# Redesigning a nanobody against nuclear transport factor 2

The target was nuclear transport factor 2 from Ciliophora: MADFNSVGLQFVQYYYNQFQVNRAELTNLFTDQSMLSFEGEHFRGTQQIIQKFQSLGMQKISHQIVTHDVQPSSTPGGIIIFVTGLLKMDEDAPMKFTQVFHLNQTPSGSYYVHNTVFRLNLG

The starting nanobody, numbered sequentially along its chain, was: QVQLVESGGGLVQAGGSLRLSCAASGITFPISSMAWYRQDPGKQRALVARIGNFGDIYYDDSVKGRFTISRDNAKNTVHLQMNSLKPEDTAVYYCNAYDISDDEDYWGQGTQVTVSS

Backbone model:
């Protein structure tokens, strides 16, 4: 059985680093069945999801991960990841965010994002 | 244009060690799952060890505790450290990469491992 904590940590480190330095590479982590919710708006499939990420502009975006929690899901090989952190765009003040991922695993052992939900913590 | 090139095979006496290496190009290596398979004459390839894109590892029961799979994303390589080798480990070993973005498996040419009594 996989160490779901180690997998979750490696995923989180890869995901946010690529979001900062090469957002287009994240195309490889989504499928046509994947869904993103971003501040209440839904995006389905790789094309819509990456188009949303690109629409956030070419400004510098960085994430500071404060906490993460990882659990196996009911799907064999599936992993739920809950992240809290700080988001910074250019020189703006950091904003708190929360993001949830549900990763599924292919028979070949590759993890991909089936669901993700992103919220700024404004309340 | 995907290339997987195995090396490190050869002849070794029982109880010995070999280290197989696989150099990959033309794939998105950090997020590809990598594996070693073996093939006996007249049989289909069988999974020996697999290392997933975020580090989960599987070993066939027959090699557990003796073989170690590892990957080096900076060098785009995957390795199989084979210790305490037995004559039944004799086979052609193939490197495999799975790229989730195109749902394709890629294979190397194979490297012969021969373990003598």
């Amino acid at each position: 059985m996989a160490d779901f904590n180690s997998v979750g940590l490696q995923f989180v480190q890869y995901y946010y680093n690529q979001f900062q330095v090469n957002r287009a590479e994240l195309t490889n982590l989504f499928t046509d069945q994947s869904m993103l919710s971003f501040e209440g708006e839904h995006f389905r499939g790789t094309q819509q999801i990456i188009q949303k990420f690109q629409s956030l502009g070419m400004q510098k975006i960085s994430h500071q991960i404060v906490t993460h929690d990882v659990q196996p899901s009911s799907t064999p090989g599936g992993i739920i990841i809950f992240v809290t952190g700080l988001l910074k765009m250019d020189e703006d003040a950091p904003m708190k965010f929360t993001q949830v991922f549900h990763l599924n695993q292919t028979p070949s052992g590759s993890y991909y994002v089936h669901n993700t939900v992103f919220r700024l913590n404004l309340g | 244009q995907v290339q997987l090139v195995e090396s490190g095979g050869g002849l070794v006496q029982a109880g010995g060690s070999l280290r197989l290496s696989c150099a990959a190009s033309g794939i998105t290596f950090p997020i590809s799952s990598m594996a070693w398979y073996r093939q006996d004459p007249g049989k289909q390839r069988a999974l020996v060890a697999r290392i997933g894109n975020f580090g989960d590892i599987y070993y066939d029961d027959s090699v557990k505790g003796r073989f170690t799979i590892s990957r080096d994303n900076a060098k785009n390589t995957v390795h199989l450290q084979m210790n305490s080798l037995k004559p039944e480990d004799t086979a052609v070993y193939y490197c495999n990469a799975y790229d989730i973005s195109d749902d394709e498996d890629y294979w190397g040419q194979g490297t012969q491992v021969t373990v003598s009594s």

All structures here were computed, and each statement about binding rests on how the modelled interface was rated rather than on a measurement.

## Contacts from CDR3 and CDR2

The starting nanobody served as the reference, the design that a candidate had to beat. The first candidate carried S101L in CDR3, where serine rested against N28 on a target helix. Predicted binding was greatly reduced, and no reliable arrangement of the complex emerged. Leucine is much larger than serine and may have lacked room beside this polar residue.

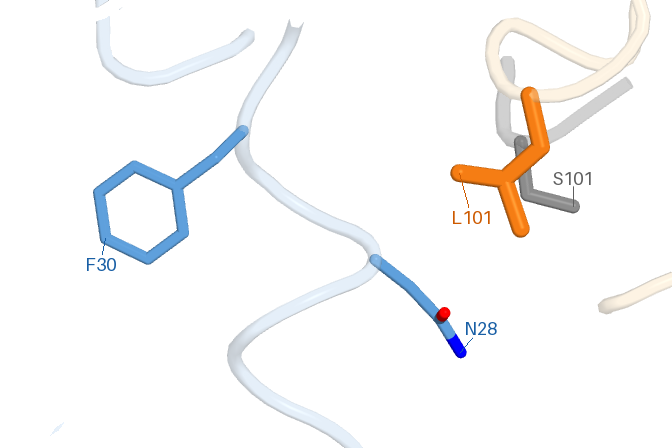
S101L near target N28 and F30, with the old side chain in gray, the new one in orange and target residues in blue. Only one of the repeated predictions is pictured each time, with dashes for its possible hydrogen bonds; some don't hold up in repeat predictions, and the text doesn't count them.

The replacement F54S removed a CDR2 ring that lay among the target's helical V7, Q10, F11, Y14 and L29 and its strand residue Y111. This candidate also showed sharply reduced predicted binding. Its position on the target was uncertain, but a small polar serine would probably have left this largely hydrophobic pocket unfilled.

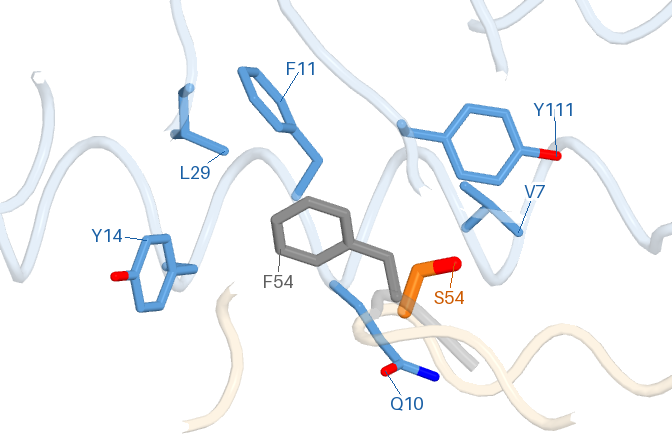
F54S overlaid on the reference pose, with target V7, Q10, F11, Y14, L29 and Y111.

Next door, binder N53 touched target S110 and hydrogen-bonded to the backbone of Y111. With N53D, predicted binding was reduced, and the complex could not be modelled with confidence. Aspartate has nearly the shape of asparagine, but it carries a negative charge and lacks the amide hydrogens, so it may have been a poor partner for that backbone.

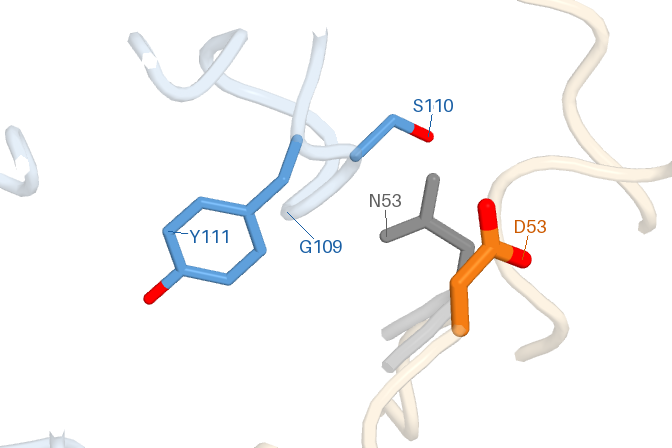
N53D overlaid on the reference pose, with target G109, S110 and Y111.

## CDR1 and the helical face

I31S/F54Y changed the pocket phenylalanine together with a CDR1 isoleucine that leaned on target Y14 and N28. The pair greatly reduced predicted binding and gave no dependable model. Serine offered less nonpolar surface, while tyrosine may have pushed a hydroxyl into the pocket. Either could have been responsible.

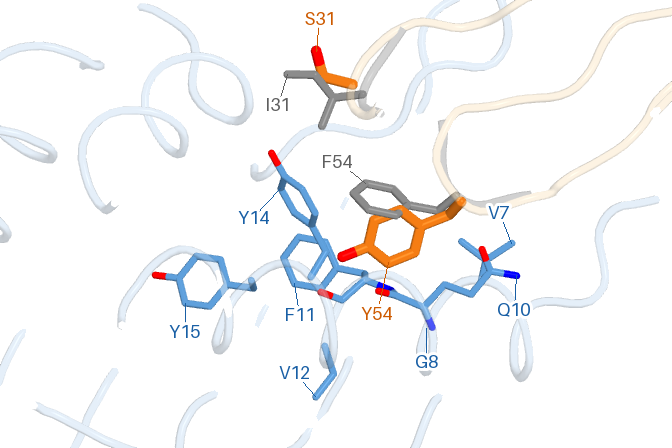
I31S/F54Y overlaid on the reference pose, with target V7, G8, Q10, F11, V12, Y14 and Y15.

I31H/F54Y altered the same contacts, this time offering histidine to target Y14 and N28. Again predicted binding was much reduced, with the placement unresolved. The shared tyrosine was a reasonable suspect, but both candidates also gave up I31, so its effect was not isolated.

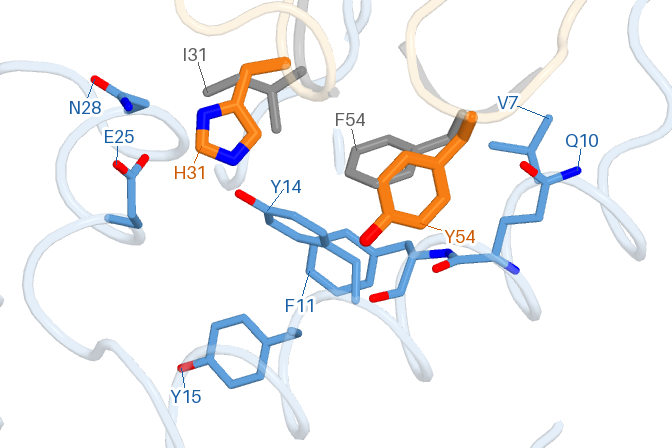
I31H/F54Y overlaid on the reference pose, with target V7, Q10, F11, Y14, Y15, E25 and N28.

F54I exchanged the ring in the pocket for a branched aliphatic side chain. Predicted binding was essentially unchanged, and the reference was kept. Isoleucine touched target F11, Y14 and Y111 but no longer reached V7, Q10 or L29, and the nanobody shifted. Binder I31 lost its contacts, and S33 lost its hydrogen bond to the target's S108 backbone. In exchange, binder P30 met target E25, while binder S32 and N53 hydrogen-bonded to target N28. Hydrophobic bulk apparently sufficed here, perhaps helped by these new contacts.

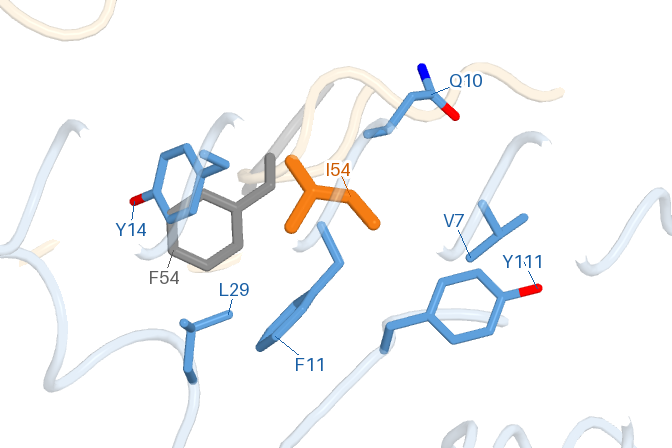
F54I with the reference laid onto the new pose, among target V7, Q10, F11, Y14, L29 and Y111.

## Around the target's loop and strands

In CDR1, S33Y replaced the serine that hydrogen-bonded to the backbone of target loop residue S108. A large reduction in predicted binding followed, and no trustworthy complex was found. Serine can bond only at short range, so the loop probably lay too close to admit a tyrosine ring.

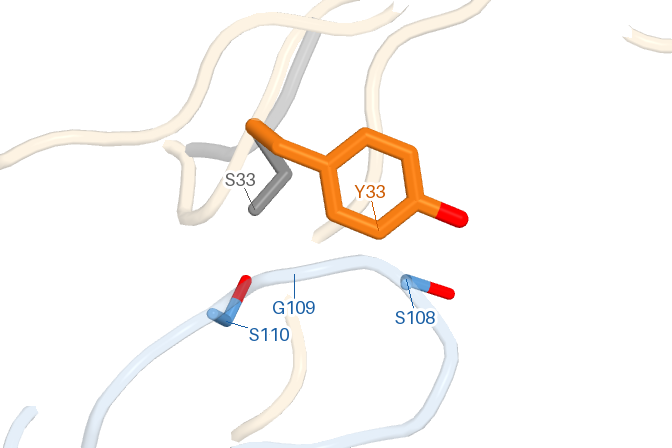
S33Y overlaid on the reference pose, with target S108, G109 and S110.

I100L/S101A changed neighbouring CDR3 residues: the isoleucine against target strand residues T106 and Y112, and the serine against target N28. Predicted binding was improved, and this candidate became the reference. L100 only grazed target N28, T106, S110, Y111 and Y112, A101 kept the contact with N28, and binder S33 now also nestled against target S108. Alanine's small size fitted the idea of limited room suggested by S101L. The contacts did not clearly explain the gain, however, and neither replacement could be credited alone.

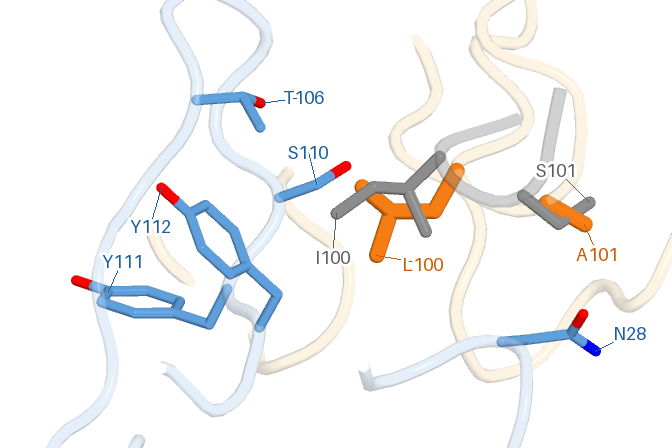
I100L/S101A with target N28, T106, S110, Y111 and Y112.

## CDR2 and its surroundings

On this new reference, F54P put proline in place of the ring that still lay against target F11, Y14, Y111 and their neighbours. It left predicted binding severely reduced and the binding mode undefined. Although nonpolar, proline has little reach and restricts the backbone, so it may have both emptied the pocket and distorted CDR2.

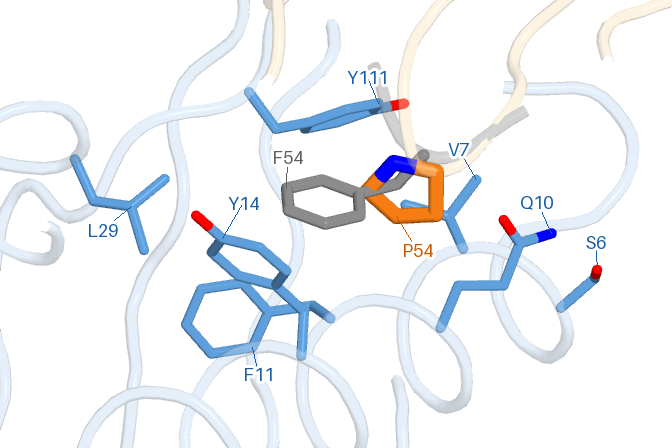
F54P overlaid on the reference pose, with target S6, V7, Q10, F11, Y14, L29 and Y111.

N53Q/D56Y lengthened the amide that bonded to the target's Y111 backbone and replaced a CDR2 aspartate that hydrogen-bonded to target Q105. For this pair, predicted binding was greatly reduced. No credible model showed the new contacts. Glutamine may have overshot its backbone partner, or tyrosine may have crowded the interface.

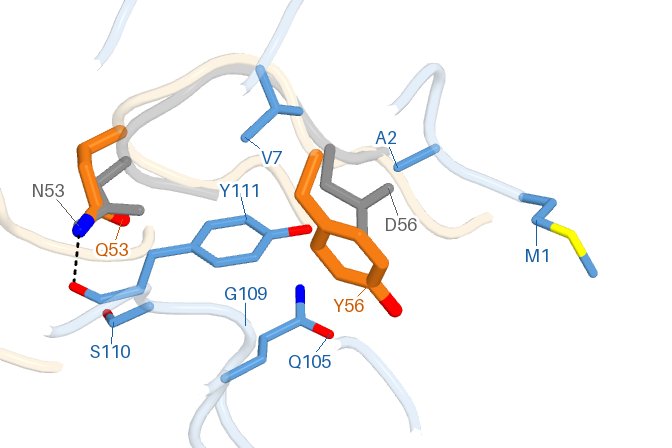
N53Q/D56Y with target M1, A2, V7, Q105, G109, S110 and Y111.

F54N offered an amide to the target pocket in place of the phenyl ring. Predicted binding was strongly reduced, and the nanobody found no well-defined position. Together with the serine and isoleucine candidates, this suggested that the pocket needed a sizeable nonpolar group, which hydrogen-bonding ability could not replace.

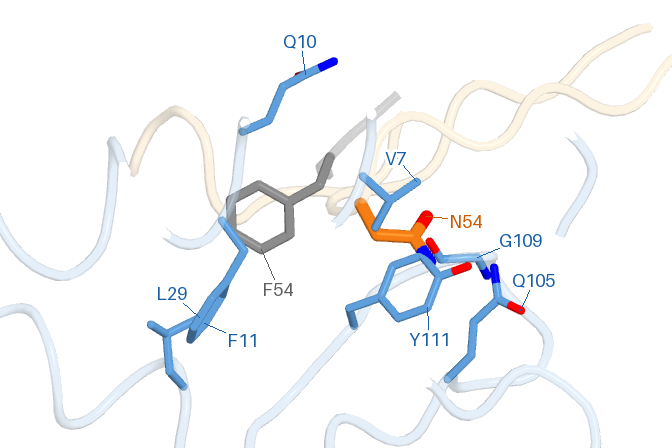
F54N overlaid on the reference pose, with target V7, Q10, F11, L29, Q105, G109 and Y111.

P30W/N53V replaced a CDR1 proline that touched target Y14, along with the asparagine beside target S110 and Y111. The result was heavily reduced predicted binding, without a convincing complex. Valine could not make the side-chain hydrogen bond, and tryptophan added considerable bulk, but their effects could not be separated.

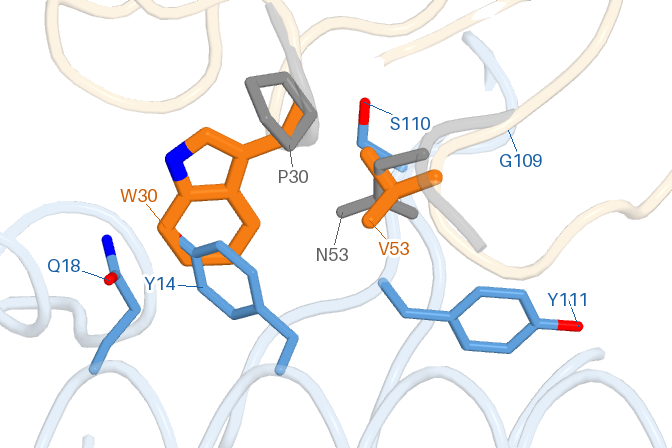
P30W/N53V overlaid on the reference pose, with target Y14, Q18, G109, S110 and Y111.

D56M/Y98H changed the aspartate bonded to target Q105 and a CDR3 tyrosine lying against target S108 and S110. Predicted binding stayed about level, so neither replacement was carried forward. M56 gave up the hydrogen bond and settled against target D3, F4 and V7, while H98 retained only S108. Binder S33 lost its packing against target S108 and its hydrogen bonds to S110. New nonpolar contact at position 56 may have offset these losses.

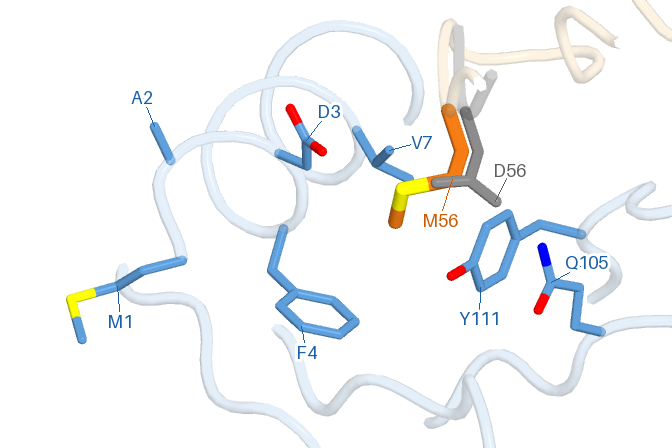
D56M with target M1, A2, D3, F4, V7, Q105 and Y111.

D56N turned that same partner of target Q105 into a neutral amide of similar size. This replacement improved predicted binding and joined I100L/S101A in the reference. N56 left Q105, lay against target V7 and Y111, and hydrogen-bonded to the backbone of G109. Losing the charge probably made it easier to sit beside those hydrophobic side chains, and the amide could donate a hydrogen bond where aspartate could not.

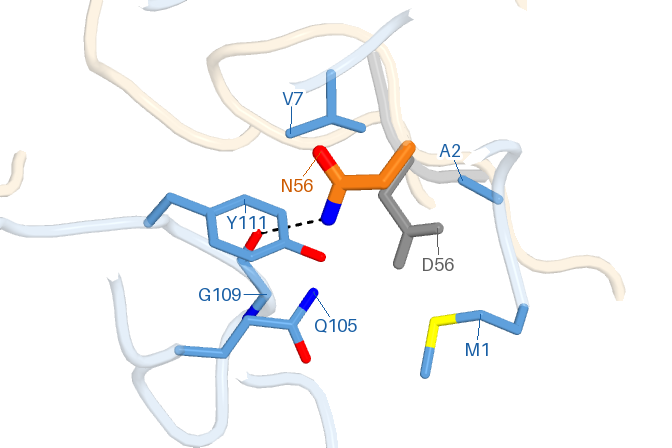
D56N with target M1, A2, V7, Q105, G109 and Y111.

## CDR3 beside target S108

D105H replaced a binder aspartate in CDR3 that only brushed target S108. Predicted binding was practically unchanged, and the reference stood. Histidine formed a hydrogen bond to S108, but binder S33 no longer packed against that residue. An added bond at the edge of an interface often contributes little, because water can satisfy the same groups.

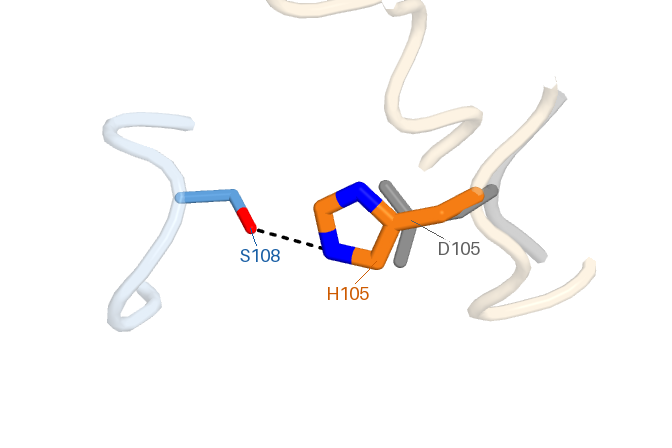
Binder replacement D105H with target S108.

Y98R substituted a flexible, positively charged side chain for the ring against target S108 and S110. Here predicted binding was reduced. Arginine made only glancing contact with these serines, and binder S33 lost its hydrogen bonds to S110. Those bonds had also disappeared in the histidine-containing pair without a net cost, so the missing ring or the added charge may have mattered too.

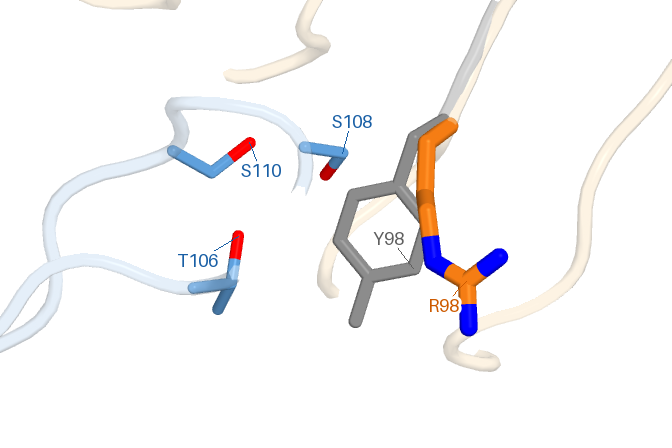
Y98R with target T106, S108 and S110.

## What the target favored

The best design carried D56N/I100L/S101A. Its predicted binding was greatly improved over the start, although the modelled interface was only moderately confident.

Its sequence was: QVQLVESGGGLVQAGGSLRLSCAASGITFPISSMAWYRQDPGKQRALVARIGNFGNIYYDDSVKGRFTISRDNAKNTVHLQMNSLKPEDTAVYYCNAYDLADDEDYWGQGTQVTVSS

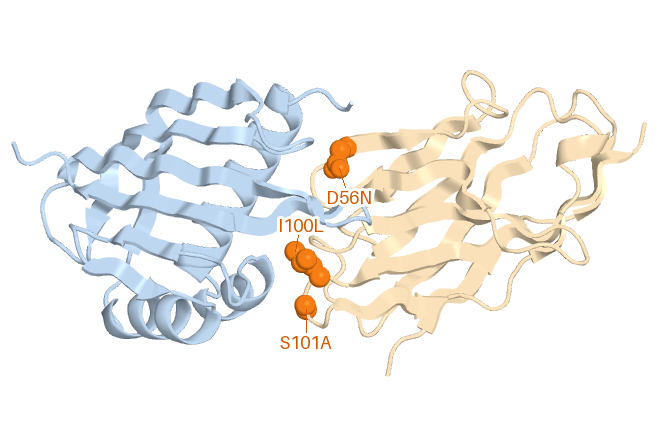
The final complex, with the target in pale blue, the binder in pale orange and side chains that differ from the start as orange spheres.

The predictions favored a large hydrophobic side chain at binder position 54, in the pocket formed by target V7, Q10, F11, Y14, L29 and Y111. Phenylalanine served, as did isoleucine with a shifted pose, whereas serine, asparagine and proline were disfavored. On either side, short neutral amides at 53 and 56 reached the target backbone at Y111 and G109, and each was preferred to aspartate.

Small residues were favored at binder position 33, against target S108 and S110, and at 101, against target N28; tyrosine at the former and leucine at the latter were replacements to avoid. Tyrosine was preferred to arginine at binder position 98. Leucine at 100, which ended up against target S110, was supported only in combination with A101. Binder P30 and I31 covered target Y14 and seemed worth keeping, although neither was replaced alone.